The target, a tautomerase cis-CaaD-like domain-containing protein from Marinomonas: MSLLAHETKHWPLMLAIAKGKPTMEQHVESLTHWDNWFADEKPIHVIRFFDDADSLHPPSGAGKVTKTWMSEGANNKFRTFIKHMMIVVPEDQYERMKNMSVTKVFGIPGGIFPSTDDAFEWLAQQPDTDAFDHDDAWRNGIQETIRAHLAEEQPK

The starting nanobody: QVQLVESGGGLVQPGGSLRLSCAASGFTFSSYSMTWVRQAPGKGPEWIAVIEPGEDSDRTDSTKGRFTISRDNAKNTLYLQMTSLKPEDTALYYCAKDDDIGGLLFNSYRGPGTQVTVSS

The predicted pose of the binder on its target:
């Protein structure tokens, strides 16, 4: 069973939360969530949270679907509206991923982190983060949202 | 260690053709999606073509069919056949090894790139 959830209740911090290998249907649906995030044409920040190694592996053909979506306008919207992209990966995946560059791939500030705590620490040092309190209550609220999604029953 | 080395760039007239190559080593080439990315001065990176592990070639839609990505797994080599080149294709071209990030392409390693300049 796999999860690919999208959460906006902490706006302007948007959450994409993944567990298990996504299906093509989940992947295609996720692109509509990103389109909705961009539709307001306001600055956002994104955490992409990956709970396990399987969640990092897209289904066959997903690359072409994503390429088409990016070329039809999303690539420009990433650079225009996303102020920071934080990719949180499982600790056992971090060593192989830590030198990857969000900026070289997407043209926006960001990084790869082994935990949400590391991502929050990085974000607190970045410009354009005045929308956030950066305190423990704020961080705990976001972590609770992630935990709640991960604890939900997965459809068959 | 992963190594990717691009070649085949150069100066070409509008309407011309080039074939870019990317020599790969340090990983099981045939098991990974591979990508061509370009970046023009003052612009963000633009991925232009992706090829999956089970594919021999693909024609790109982002260039309206002008570019074809292909791979030769026996030679650990990725190719980009470029035709009908335009001045706006001028950029530094990188090959990249995809290391999957939830279905959004994320290139884990890329080479130093090869310059393509299309000038009349």

The site was largely helical, combining hydrophobic target residues such as Trp34, Phe78, Ile87 and Val105 with positively charged Arg48, Lys64, Lys67 and Lys104. The nanobody reached it mainly through its third binding loop, CDR3. Numbering runs sequentially along each chain, without an antibody scheme. All structures and binding effects were computed, and none was measured.

The first candidate changed the binder's aspartate 100 to isoleucine and was predicted to bind worse. This CDR3 aspartate had rested against target His57 and Pro58, whereas the variant could not be placed reliably. The starting nanobody remained the parent sequence, the best so far and the basis for further replacements.

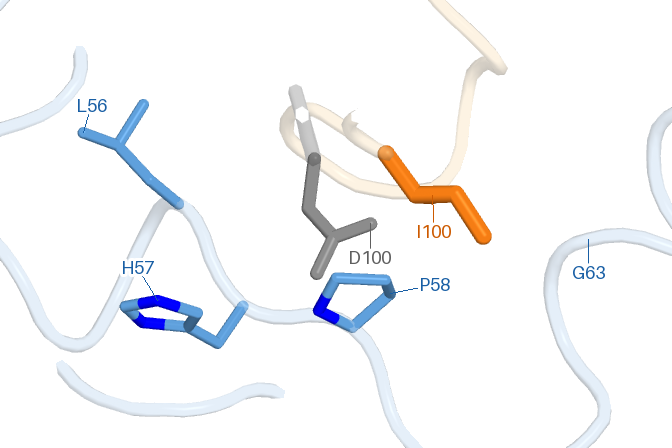
Aspartate 100 to isoleucine, with the old side chain gray, the new one orange, and target Leu56, His57, Pro58 and Gly63 blue. In every panel, a dashed line is a polar contact in that particular model; a bond that most other predictions lack is treated as absent in the text.

Changing aspartate 56 to tyrosine and phenylalanine 106 to glycine gave a candidate predicted to bind better. Position 56, in CDR2, made no lasting contact either way. The CDR3 phenylalanine had nestled among target residues including Ile87, Met100 and Ile112, while glycine only grazed the site. The pose shifted: binder Asp98 gained a salt bridge to target Lys67, and binder Asp99 and Ile101 reached target Val105. Removing the ring may have let the loop settle differently, though neither replacement was tested alone. Both were carried forward.

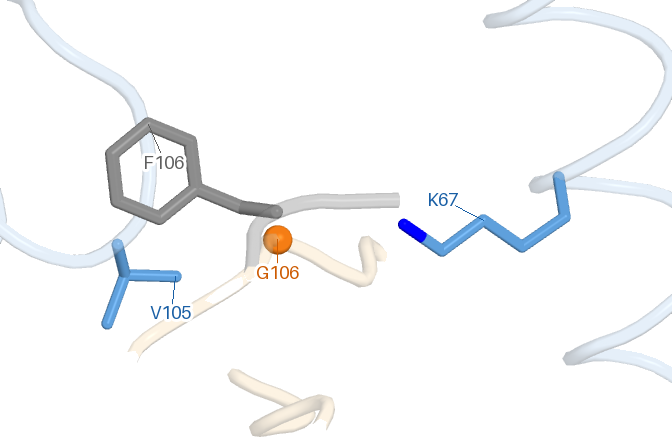
Phenylalanine 106 to glycine near target Lys67 and Val105, with the old binder overlaid on the new pose.

A candidate combining isoleucine 101 to aspartate, glycine 103 to asparagine and leucine 105 to tyrosine was predicted to bind worse. The isoleucine's contacts with target Ile87, Met100, Val105 and Phe106 disappeared, as did the glycine's backbone hydrogen bond to target Thr66. In a shifted pose, the new CDR3 residues only skimmed the surface. Bringing a charge to a hydrophobic patch was one plausible cost.

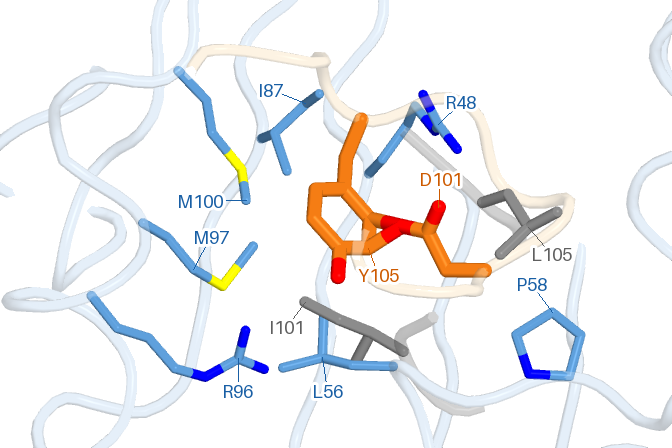
Isoleucine 101 to aspartate and leucine 105 to tyrosine near target Arg48, Leu56 and Ile87, with the old binder overlaid on the new pose.

With serine 108 to glutamine, predicted binding was about the same, and the parent sequence was kept. The longer CDR3 side chain lay against target Lys104 and hydrogen-bonded to the backbone of target Ser101, where serine had made only glancing contact nearby. However, binder Ile101 lost touch with target Val105, perhaps cancelling the gain.

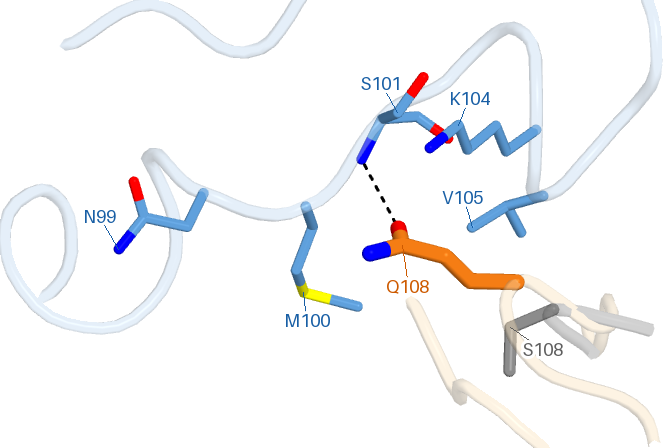
Serine 108 to glutamine beside target Ser101, Lys104 and Val105.

Changing isoleucine 101 to methionine produced a nanobody predicted to bind worse. Methionine kept target Ile87 and Met100 but traded Val105 and Phe106 for Phe50 and Met97. As the pose moved, the salt bridge from binder Asp98 to target Lys67 broke, along with the backbone hydrogen bond from binder Gly102 to target Arg48. Both side chains are hydrophobic, so shape probably mattered too.

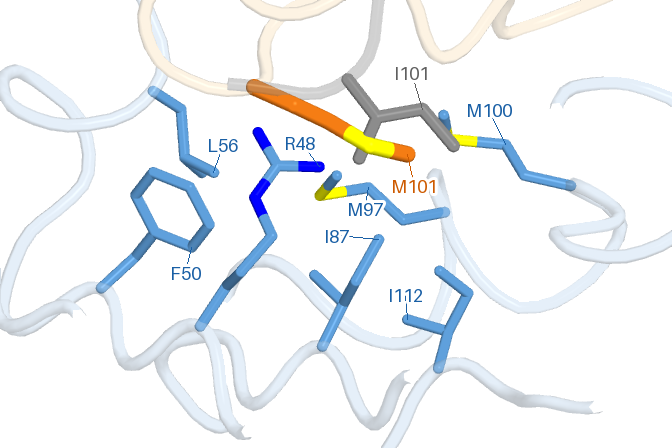
Isoleucine 101 to methionine among target Phe50, Ile87, Met97 and Met100.

The candidate carrying asparagine 107 to valine was predicted to bind worse. Locally it looked attractive: a loosely engaged CDR3 residue now leaned on target Val105 and formed a backbone hydrogen bond with target Ser101. But the binder shifted, and its Ile101 left target Val105 and Phe106 for Phe50 and Met97. Methionine had made the same exchange, suggesting a less favorable seating of the loop.

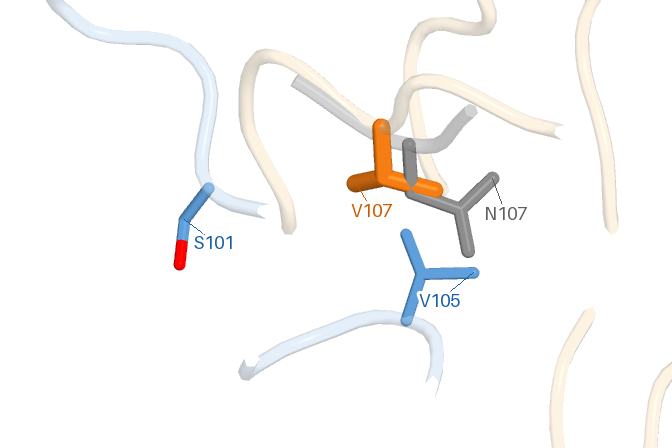
Asparagine 107 to valine near target Ser101 and Val105, with the old binder overlaid on the new pose.

After a change of aspartate 100 to methionine, the nanobody was predicted to bind far worse. Aspartate had sat against target Pro58, and no dependable pose emerged without it. Both hydrophobic replacements here had fared poorly, so the loop may need a small, polar or charged residue, although that contact alone did not explain why.

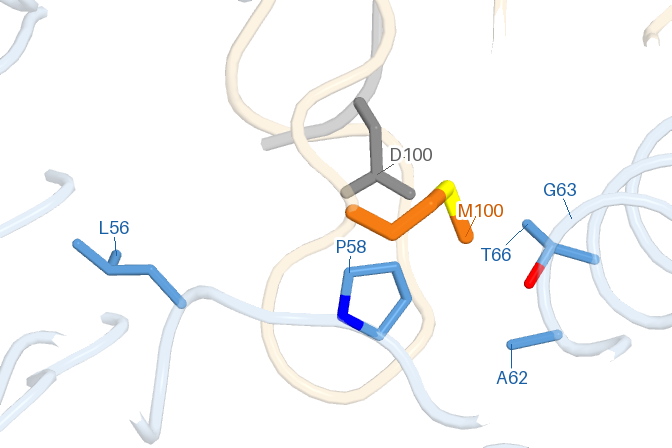
Aspartate 100 to methionine near target Leu56, Pro58 and Thr66.

In CDR1, serine 33 to tyrosine gave a candidate predicted to bind far better. Serine had made no consistent contact, while tyrosine reached target Gly63. Glycine leaves the backbone of a helix exposed, which probably offered the ring a surface to lie on. Meanwhile, target Lys64 switched its salt bridge from binder Glu55 to binder Asp61. This became the parent sequence.

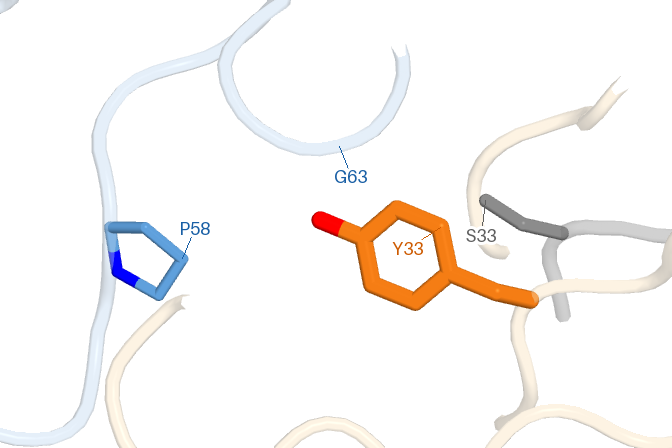
Serine 33 to tyrosine beside target Pro58 and Gly63.

Together, glutamate 52 to glutamine, leucine 105 to aspartate and tyrosine 109 to glutamine made predicted binding far worse. The glutamate had hydrogen-bonded to the backbone of target Gly61, the leucine had lain against target Gly63 and Lys67, and the tyrosine had hydrogen-bonded to target Lys104. The variant's placement was uncertain, and the loss could not be assigned to any one replacement.

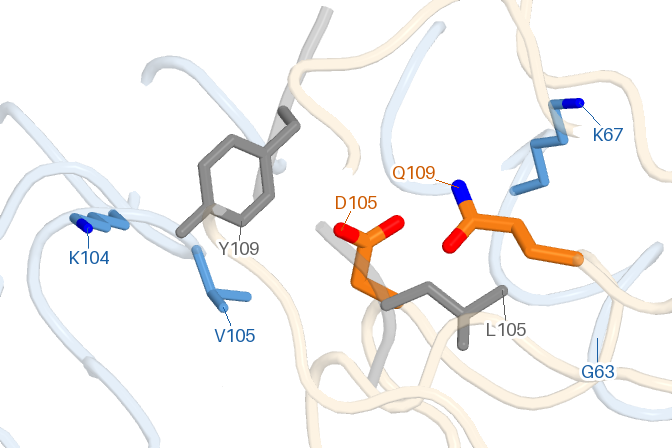
Leucine 105 to aspartate and tyrosine 109 to glutamine near target Gly63, Lys67 and Lys104.

A candidate with only glutamate 52 to leucine was predicted to bind far worse. Leucine at this CDR2 position touched target Lys64, but its side chain could not hydrogen-bond to target Gly61, and binder Asp61 lost its salt bridge. Backbone NH groups near the start of a helix are good partners for a carboxylate, which may explain the preference for glutamate.

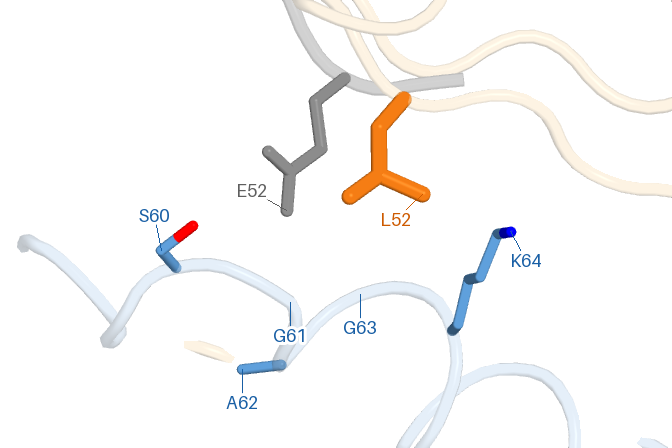
Glutamate 52 to leucine beside target Ser60, Gly61 and Lys64.

With isoleucine 101 to leucine, leucine 105 to glycine and asparagine 107 to threonine, the nanobody was predicted to bind better. Binder Leu101 kept the isoleucine's partners, and Thr107 remained as lightly engaged as asparagine. Binder Gly105 gave up packing against target Gly63 and Lys67 and merely brushed target Met70, Val105 and Phe106. These contacts did not explain the improvement, though glycine may have eased the loop's turn. All three replacements entered the parent sequence.

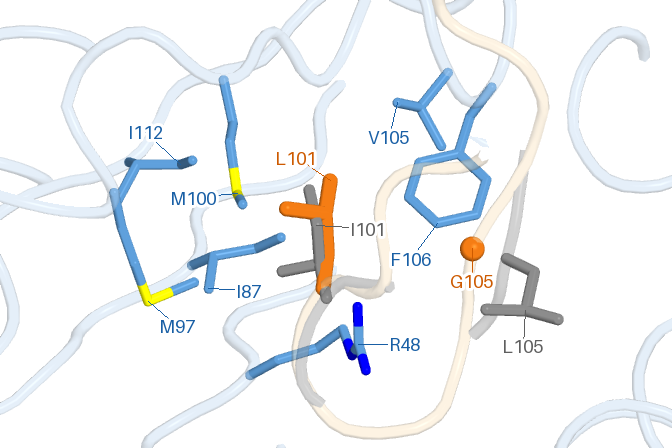
Isoleucine 101 to leucine and leucine 105 to glycine near target Ile87, Met100, Val105 and Phe106.

The next candidate combined aspartate 99 to glutamate, leucine 101 to isoleucine and serine 108 to aspartate, and was predicted to bind far worse. Binder positions 99 and 101 both lost target Val105, and the isoleucine met target Phe50 instead of Phe106. A new backbone hydrogen bond from binder Asp108 to target Lys104 apparently did not compensate. Isoleucine had served in earlier parent sequences, so it was unlikely to be the whole cause.

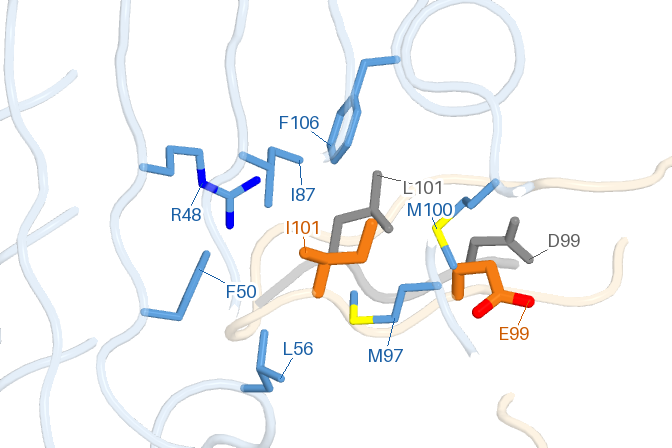
Leucine 101 to isoleucine and aspartate 99 to glutamate near target Phe50, Ile87, Met100 and Phe106.

On its own, serine 108 to aspartate made predicted binding far worse. Serine had only brushed target Lys104, yet the variant had no trustworthy pose, despite the opposite charges. Since glutamine had been tolerated in an earlier parent sequence, the trouble may have been extra negative charge in an already acidic loop. This replacement could also account for much of the preceding loss.

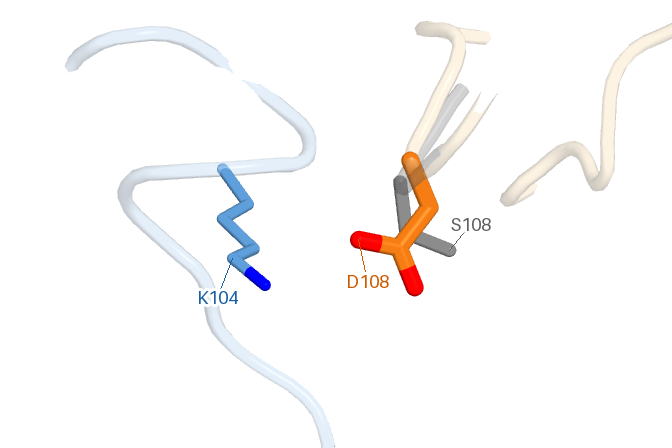
Serine 108 to aspartate beside target Lys104, with the variant overlaid on the earlier pose.

Changing glycine 102 to valine and glycine 106 to leucine gave a candidate predicted to bind far worse. The backbone of binder Gly102 had hydrogen-bonded to target Arg48, while binder Gly106 had lightly touched target Lys67 and Val105. No convincing arrangement emerged with the larger residues. Either might have crowded the site or prevented a bend that glycine allows.

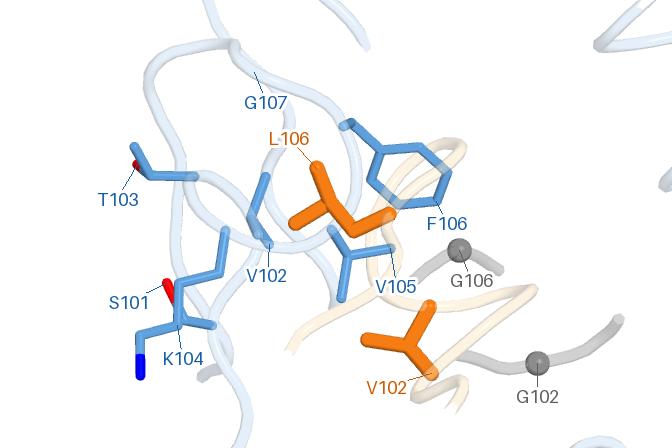
Glycine 102 to valine and glycine 106 to leucine near target Lys104, Val105 and Phe106, with the variant overlaid on the earlier pose.

A nanobody carrying glycine 103 to lysine, glycine 105 to tyrosine and threonine 107 to arginine was predicted to bind far worse. Binder Gly103 had made a backbone hydrogen bond to target Thr66, and the other positions had made only faint contact. The variant could not be positioned with confidence. Added bulk and positive charge near target Lys67 and Lys104 were both plausible causes.

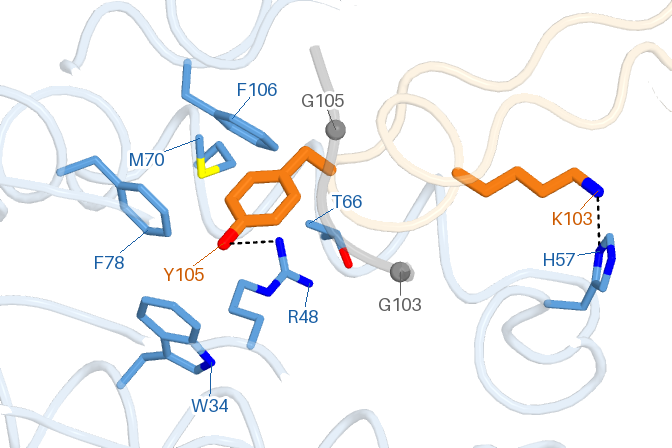
Glycine 103 to lysine and glycine 105 to tyrosine near target Trp34, Arg48, Thr66 and Met70.

The best design overall: QVQLVESGGGLVQPGGSLRLSCAASGFTFSSYYMTWVRQAPGKGPEWIAVIEPGEYSDRTDSTKGRFTISRDNAKNTLYLQMTSLKPEDTALYYCAKDDDLGGLGGTSYRGPGTQVTVSS

It carried Tyr33, Tyr56, Leu101, Gly105, Gly106 and Thr107, and was predicted to bind far better than the starting nanobody, with a confidently modelled interface. Of these replacements, only Tyr33 was tested alone.

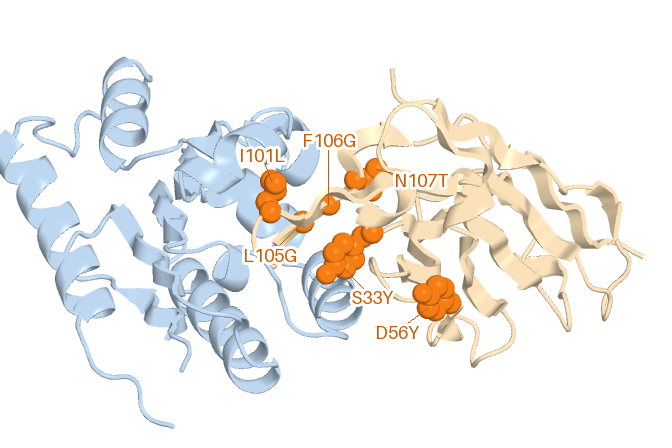
The final complex, with the target pale blue, the binder pale orange and side chains that differ from the start as orange spheres.

For this target, the predictions favored a glycine-rich CDR3 with well-fitted hydrophobic anchors: binder Leu101 against target Ile87, Met100, Val105 and Phe106, and binder Leu104 against target Trp34, Arg48, Phe78 and Phe106. The loop's backbone at positions 101 to 103 supplied hydrogen bonds to target Arg48 and Thr66.

Around that core, they favored an aromatic ring at binder position 33, aspartate at 100, and glutamate at 52 to hydrogen-bond with the target backbone from Gly61 to Gly63. Acidic side chains met the lysines, with binder Asp58 and Asp61 pairing with target Lys64, and binder Asp98 with target Lys67. The predictions argued against hydrophobic replacements at binder positions 52 and 100, methionine at 101, valine at 107 and aspartate at 108. Judging from combined replacements only, they also favored keeping bulky side chains out of the loop's glycine positions.